# Mutations in a nanobody designed against a bacterial acylphosphatase

The target was a bacterial acylphosphatase, a small enzyme that hydrolyses acyl phosphates. The binder, a 115-residue nanobody (VHH), was modelled at a site formed by helices and neighbouring loops. All structures and outcomes were computed rather than measured, so any effect on binding, however plausible, is only a prediction.

Target sequence: MITRFRLHIQGKVQGVFYRKSAQIHALSLNLKGWVRNLPDGSVEAEIEGDPEACQAMIQWCRQGPPMAQIRDVAVEEIPVCGDTQFIVRK

Starting nanobody sequence: EVQLVESGGGLVQAGESLRLSCAASGSLFNIFMTGWYRQPPGKQREGVAAIFIGDMIDYAESVKGRFAISKANAKNTVYLQMNSLRPEDTAVYYCKVDTSSASYWGQGTQVTVSS

The predicted pose of the binder on its target:
């Protein structure tokens, strides 16, 4: 019923409103988790919720906001964590 | 049903300017992004300029300093002022609106810049 995934998004993905856009899309899909910038210029996220909503979010992450240039999105299923919000994390 | 209609495209010479308009028919709620994309011949659609919620604006690097996005809320219209046009700006230009529940695309307007 509930699944969780870790995403590693590479490309031109920082400084393009990726994290805020991801938060808005995750909330619209009723997903929980978080998104953050990594020091190497990539973005990391964990998303948790309905399996179909998780797959829709993964597909959105491959597109990103208008100025993003996505080179790769690595996806790993991980244990459910029980998050209650979707936040932009430090 | 909401429709986005672009206008203002055409054929111009390099160095000239164009102003694109995108008007929405109908009501849009909870808008978080309004923007312009373009699809050059034989290439994938790419982002050009966007206004996000809170009036935060972003541009593709290739158009910074030449293009300016703006909006007229009273007219439900977004504009793209394109100055110092180059042949590589040749594309079909689309407006897009993202709401909390859906994305809406226009039908596109052709911009052709001759050398």
């Amino acid at each position: 019923m509930i699944t969780r995934f870790r995403l590693h998004i590479q490309g031109k993905v920082q400084g393009v409103f990726y994290r805020k856009s991801a938060q808005i899309h995750a909330l619209s899909l009723n997903l929980k988790g978080w998104v953050r910038n990594l020091p190497d210029g990539s973005v990391e996220a964990e998303i948790e919720g309905d399996p179909e909503a998780c797959q829709a979010m993964i597909q959105w992450c491959r597109q990103g906001p208008p100025m993003a240039q996505i080179r790769d999105v690595a996806v790993e299923e991980i244990p459910v964590c029980g998050d209650t919000q979707f936040i932009v994390r430090k | 049903e909401v429709q986005l209609v672009e206008s203002g495209g055409g054929l111009v010479q390099a160095g000239e300017s164009l102003r694109l308009s995108c008007a929405a028919s109908g009501s849009l709620f909870n808008i978080f992004m309004t923007g312009w994309y373009r699809q050059p011949p034989g290439k994938q659609r790419e982002g050009v300029a966007a206004i996000f919620i809170g009036d935060m604006i972003d541009y593709a690097e290739s158009v910074k300093g030449r293009f300016a996005i703006s909006k007229a809320n009273a007219k439900n219209t977004v504009y793209l002022q394109m100055n110092s046009l180059r042949p590589e700006d040749t594309a079909v230009y689309y407006c897009k609106v993202d709401t909390s529940s859906a994305s809406y695309w226009g039908q596109g307007t052709q911009v052709t810049v001759s050398s």

Residues are numbered sequentially along each chain, not by an antibody convention. In the starting model, binder F32 in CDR1 lay against the helical target residues I24 and H25. Target P66, in a loop, was surrounded by binder M33, Y37, A50 and F52 and shared a backbone hydrogen bond with binder G47. In CDR2, F52, M56 and D58 met target F17, with F52 also reaching target P65 and D58 reaching target M67.

Each design was made by mutating the best nanobody so far, called the parent sequence, and was ranked against it.

## 1. F32→K + Y59→K

The design carrying F32→K in CDR1 and Y59→K in CDR2 ranked about level with the parent sequence, which was retained. Neither lysine held a steady contact, whereas F32 had rested on target I24 and H25 and Y59 had grazed target M67. The nanobody also adopted a different pose, so the tie said little about how lysine suited the original one.

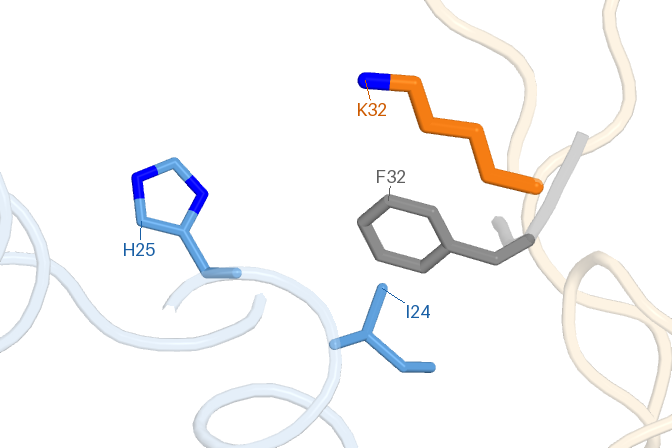
F32→K is shown near target I24 and H25, with the old side chain in gray, the new one in orange and target residues in blue. Here and below, any dashes link polar atoms that lie close in one sampled model; the text counts only contacts that most of the models share.

## 2. F52→Y + D98→N

Combining F52→Y in CDR2 with D98→N in CDR3 ranked lower, and both were discarded. In the parent sequence, F52 had nestled among target F17, P65 and P66, while D98 only brushed target H25. The mutant could not be placed reliably on the target. A hydroxyl among nonpolar rings or the loss of the aspartate's charge might have been responsible, but the two could not be separated.

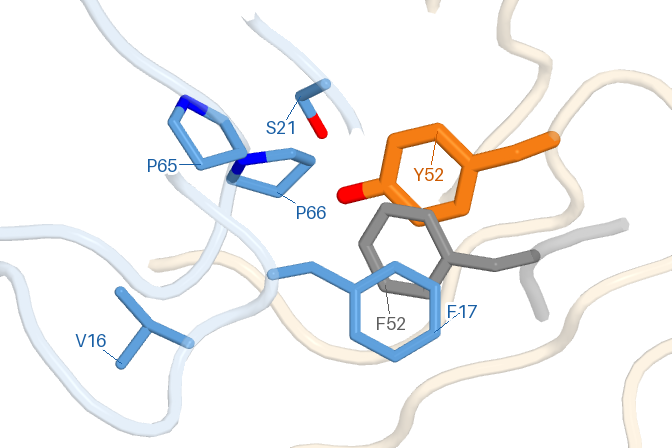
F52→Y is shown with target V16, F17, S21, P65 and P66.

## 3. F32→L + Y59→F

With F32→L and Y59→F, the design ranked higher and became the parent sequence. L32 kept the contacts with target I24 and H25 and added target S28, while F59 remained as marginal to target M67 as the tyrosine had been. Elsewhere, binder I53 reached target I24, binder M56 reached target K20, and binder K96 formed a hydrogen bond to target Q63, although binder F52 left target P66. The smaller, branched leucine may have let the nanobody settle more comfortably against the helix.

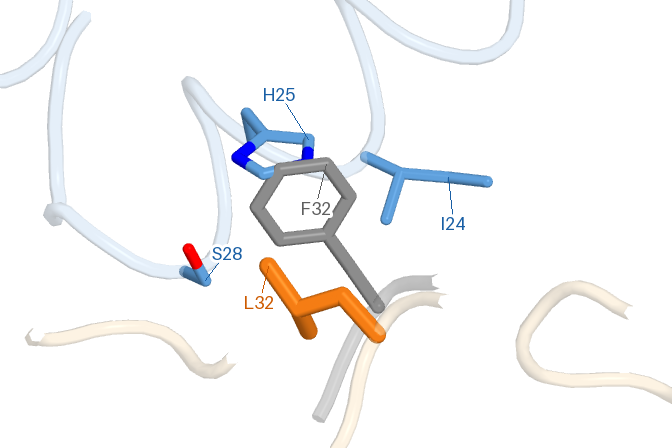
F32→L is shown with target I24, H25 and S28, the old binder being superimposed on the new pose.

## 4. M56→F + S100→P

M56→F in CDR2 and S100→P in CDR3 together ranked higher and were carried forward. F56 met target F17 and K20 as the methionine had, but offered them a flat aromatic face. P100 extended the serine's contact with target S28 to target L29, and binder S103 gained a hydrogen bond to target Q63. Proline supplies nonpolar surface and restricts the backbone, either of which could have helped, although the gain could not be divided between the mutations.

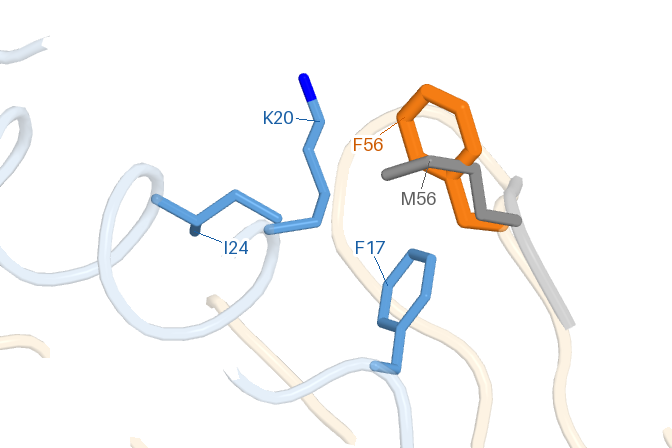
M56→F is shown with target F17, K20 and I24.

## 5. L32→F + F56→M + P100→S

Restoring three starting residues through L32→F, F56→M and P100→S ranked far lower, leaving the parent sequence in place. The pose shifted: F32 retained only target I24, M56 retained only target F17, and S100 exchanged the proline's packing for a backbone hydrogen bond to target S28. The hydrogen bonds from binder K96 to target Q63 and from binder D98 to target W60 also disappeared. The three replaced residues thus appeared to support the wider interface as a group.

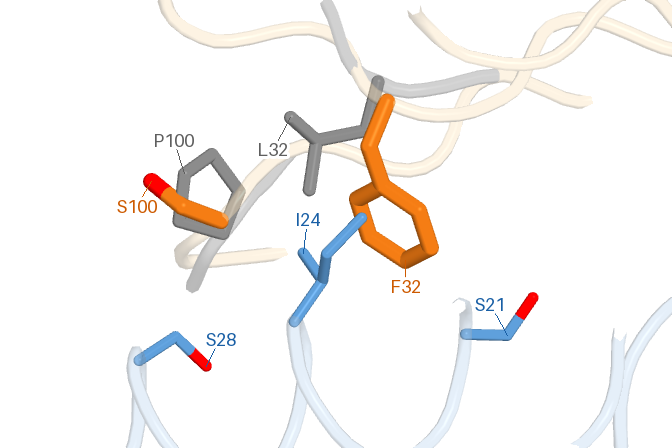
L32→F and P100→S are shown with target S21, I24 and S28, the old binder being superimposed on the new pose.

## 6. S101→F

The single CDR3 mutation S101→F ranked far higher and defined the next parent sequence. The serine had made no persistent contact, but the phenylalanine lay across target L29, E52, A53 and A56. Binder P100 also gained a backbone hydrogen bond to target H25, while binder D98 lost its packing against that residue. Alanines leave room on a helix surface, and the ring probably filled this shallow, largely nonpolar patch.

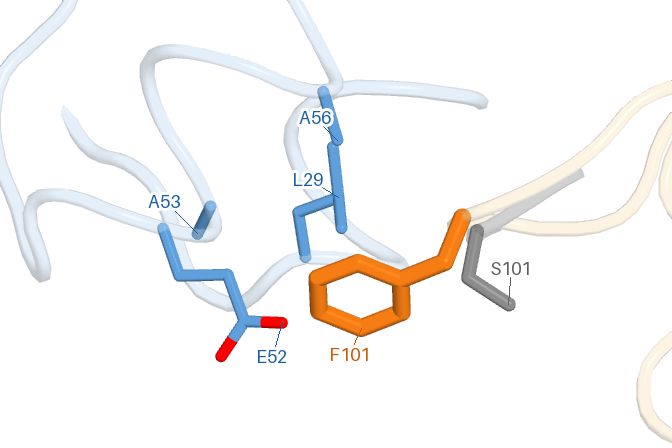
S101→F is shown with target L29, E52, A53 and A56.

## 7. D98→N + F101→K

A lower rank followed D98→N and F101→K, and neither was kept. K101 held on to target L29 alone, with no compensating salt bridge to target E52. N98 merely skimmed target W60 and Q63, whereas the aspartate had been hydrogen-bonded to W60. Either loss could have lowered the predicted affinity.

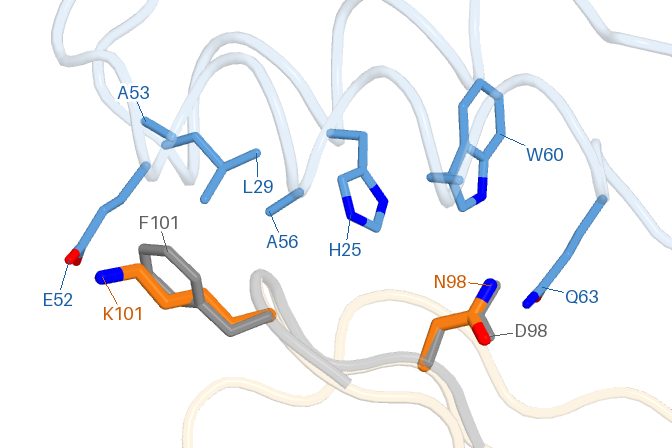
F101→K and D98→N are shown with target H25, L29, E52, A53, A56, W60 and Q63.

## 8. S103→M

S103→M in CDR3 left the rank essentially unchanged and was not adopted. The serine's hydrogen bond to target Q63 gave way to methionine packing against target W60 and Q63. The polar and nonpolar interactions seemed to be of similar value here.

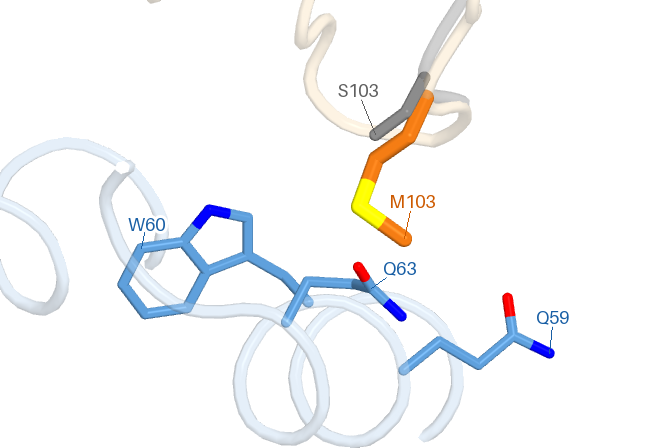
S103→M is shown with target Q59, W60 and Q63.

## 9. D98→N + S103→I

The pairing of D98→N with S103→I ranked below the parent sequence and was set aside. The hydrogen bonds from D98 to target W60 and from S103 to target Q63 both dwindled to slight contacts. Unlike methionine, the shorter, β-branched isoleucine supplied little packing in exchange. D98→N had again accompanied a lower rank, which suggested a preference for aspartate without isolating it.

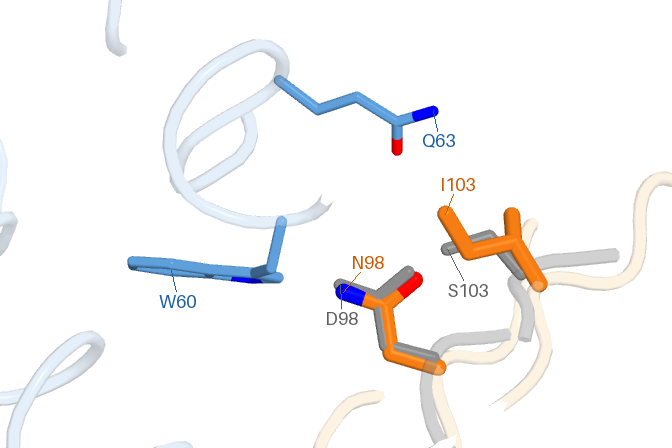
D98→N and S103→I are shown with target W60 and Q63.

## 10. D58→M

On its own, D58→M in CDR2 ranked about the same, so the parent sequence stood. Methionine met target F17 and M67 just as the aspartate had, and binder A60 gained a contact with target M67. A nonpolar side chain looked better matched to these neighbours, but the contacts did not explain why no benefit followed.

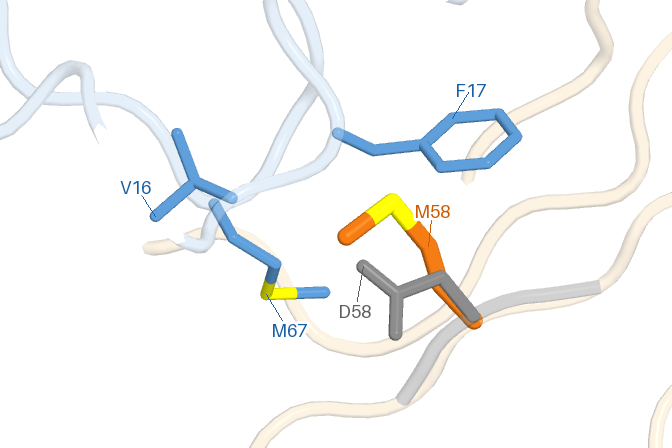
D58→M is shown with target V16, F17 and M67.

## 11. T99→Q

No appreciable change in rank came from T99→Q in CDR3, and it was not retained. Both side chains made only glancing contact with target H25, consistent with a position at the fringe of the interface.

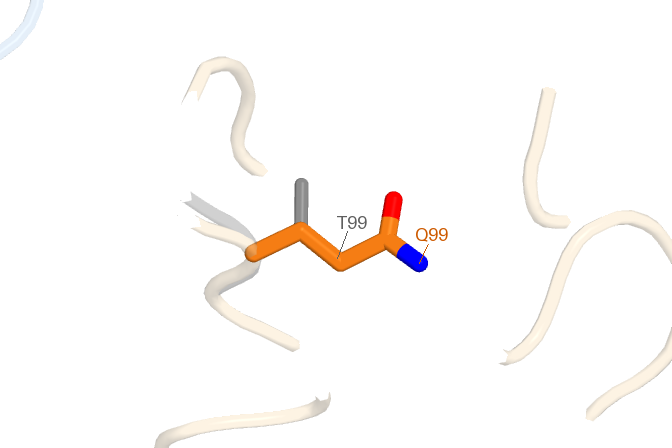
T99→Q is shown with no target residue close enough to be drawn.

## 12. F52→Q + D58→M + T99→Q

The triple mutant F52→Q + D58→M + T99→Q ranked higher and replaced the parent sequence. F52, which by then lay against target I24 and P65, gave way to a glutamine hydrogen-bonded to target S21. M58 contacted target F17 and P66 rather than F17 and M67, and Q99 remained peripheral. The gain came even though binder L32 left target I24 and binder D98 lost its hydrogen bond to target W60.

Because D58→M and T99→Q had each been neutral alone, the glutamine at 52 was the likeliest contributor, giving the target's serine hydroxyl a polar partner. It was not tested alone, however, and may have depended on the methionine.

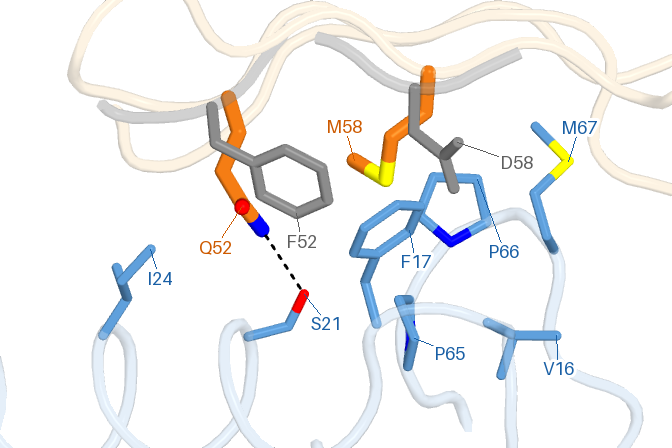
F52→Q and D58→M are shown with target V16, F17, S21, I24, P65, P66 and M67.

## 13. F59→Y

The reversion F59→Y ranked on a par with the parent sequence, which kept its phenylalanine. Either ring only grazed target M67. This indifference to the hydroxyl suggested that the gain in design 3 had come mainly from leucine at 32.

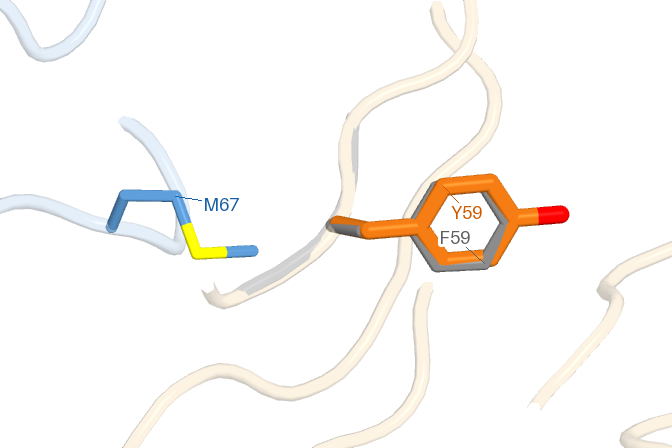
F59→Y is shown with target M67.

## 14. L32→F

Introduced alone, L32→F ranked far lower and was rejected. Leucine had contacted target H25 and S28, whereas phenylalanine contacted target I24 and H25. The ring still reached the helix, so the penalty probably reflected shape, with a bulky, rigid group fitting poorly in this pose. Designs 3 and 5 pointed the same way.

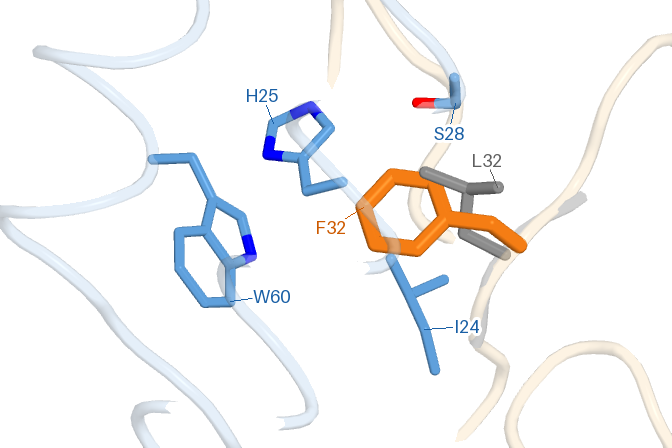
L32→F is shown with target I24, H25, S28 and W60.

## 15. M58→D + F59→Y + F101→N

The design with M58→D, F59→Y and F101→N ranked far below the parent sequence and went no further. D58 kept target F17 but lost target P66, and Y59 stayed marginal to target M67. N101 made only faint contact with target L29 and A56, leaving most of the phenylalanine's patch uncovered. Given design 6, this was probably the main cost, although the aspartate may have added to it.

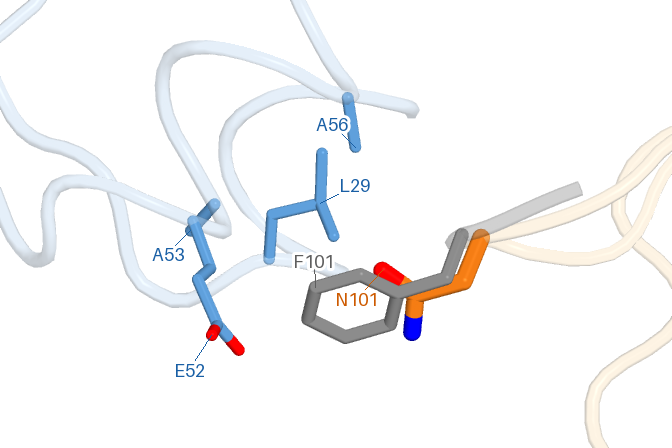
F101→N is shown with target L29, E52, A53 and A56.

## 16. K96→R + P100→E

Two CDR3 mutations, K96→R and P100→E, together ranked lower and were dropped. R96 lay against target Q63 and donated a hydrogen bond to the backbone of target G64, replacing the lysine's bond to Q63. E100 preserved the proline's backbone hydrogen bond to target H25 and its contacts with target S28 and L29.

Binder D98 and S103 regained hydrogen bonds to target W60 and Q63, respectively, but binder I53 left target I24 and binder M58 left target P66. The added polar bonds may not have made up for the lost packing and the proline's rigidity.

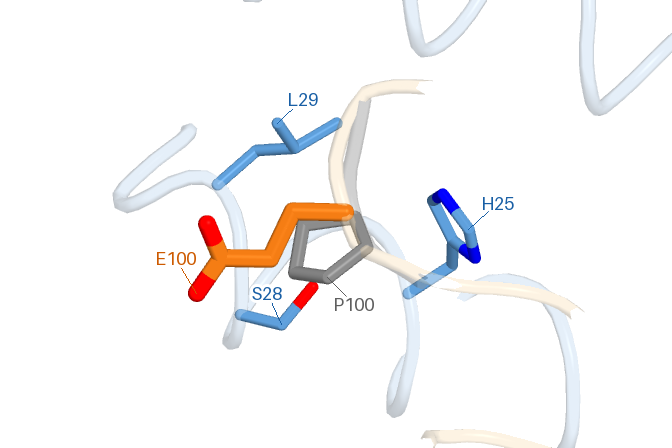
P100→E is shown with target H25, S28 and L29.

## 17. I53→L + F59→A

I53→L and F59→A, both in CDR2, ranked much like the parent sequence and were not taken up. Leucine preserved the isoleucine's contact with target I24, and alanine was as peripheral to target M67 as phenylalanine. Position 53 apparently accepted either aliphatic isomer, while position 59 did not seem to need a ring.

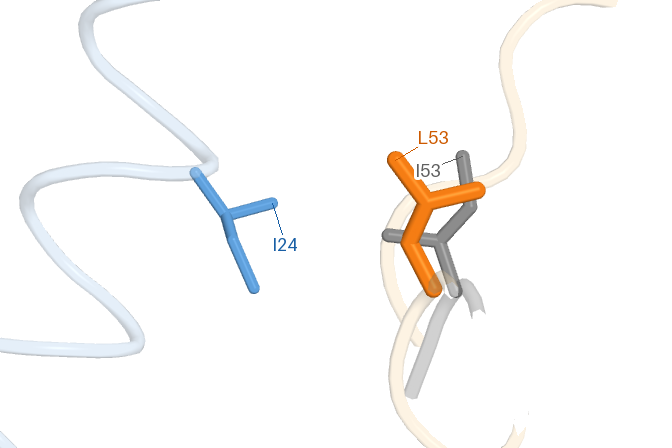
I53→L is shown with target I24.

## The final design and what the target favored

The best sequence overall was design 12, which ranked far higher than the starting nanobody and had a confidently predicted interface. It carried F32→L + F52→Q + M56→F + D58→M + Y59→F + T99→Q + S100→P + S101→F.

Final nanobody sequence: EVQLVESGGGLVQAGESLRLSCAASGSLFNILMTGWYRQPPGKQREGVAAIQIGDFIMFAESVKGRFAISKANAKNTVYLQMNSLRPEDTAVYYCKVDQPFASYWGQGTQVTVSS

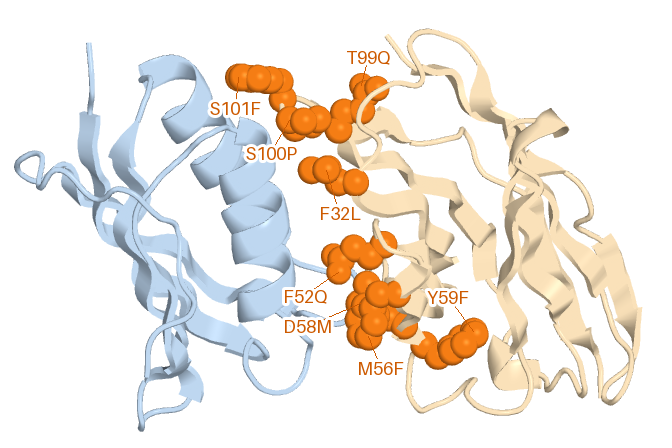
The whole final complex is shown with the target in pale blue, the binder in pale orange and the side chains that differ from the start as orange spheres.

The predictions most clearly favored two nonpolar side chains on the target's helices, each supported by a single mutation. One was phenylalanine at binder position 101, covering target L29, E52, A53 and A56. The other was leucine at 32, against target H25 and S28.

On less direct evidence, they favored proline at 100 beside target S28 and L29, phenylalanine at 56 against target F17, and glutamine at 52 bonded to target S21, accompanied by methionine at 58. Binder K96 supplied a hydrogen bond to target Q63, and either isoleucine or leucine at 53 served for target I24. Binder M33, Y37 and A50 contacted target P66 in both the first and final models but were never varied. Positions 59 and 99 were tolerant, and 103 accepted serine or methionine.

The predictions argued against phenylalanine at 32 and against small, polar or charged residues at 101. Asparagine at 98, tyrosine at 52, isoleucine at 103, and arginine at 96 with glutamate at 100 also warranted caution, although each was tested only in combination. Overall, the modelled site favored well-fitted nonpolar side chains supported by a few hydrogen bonds.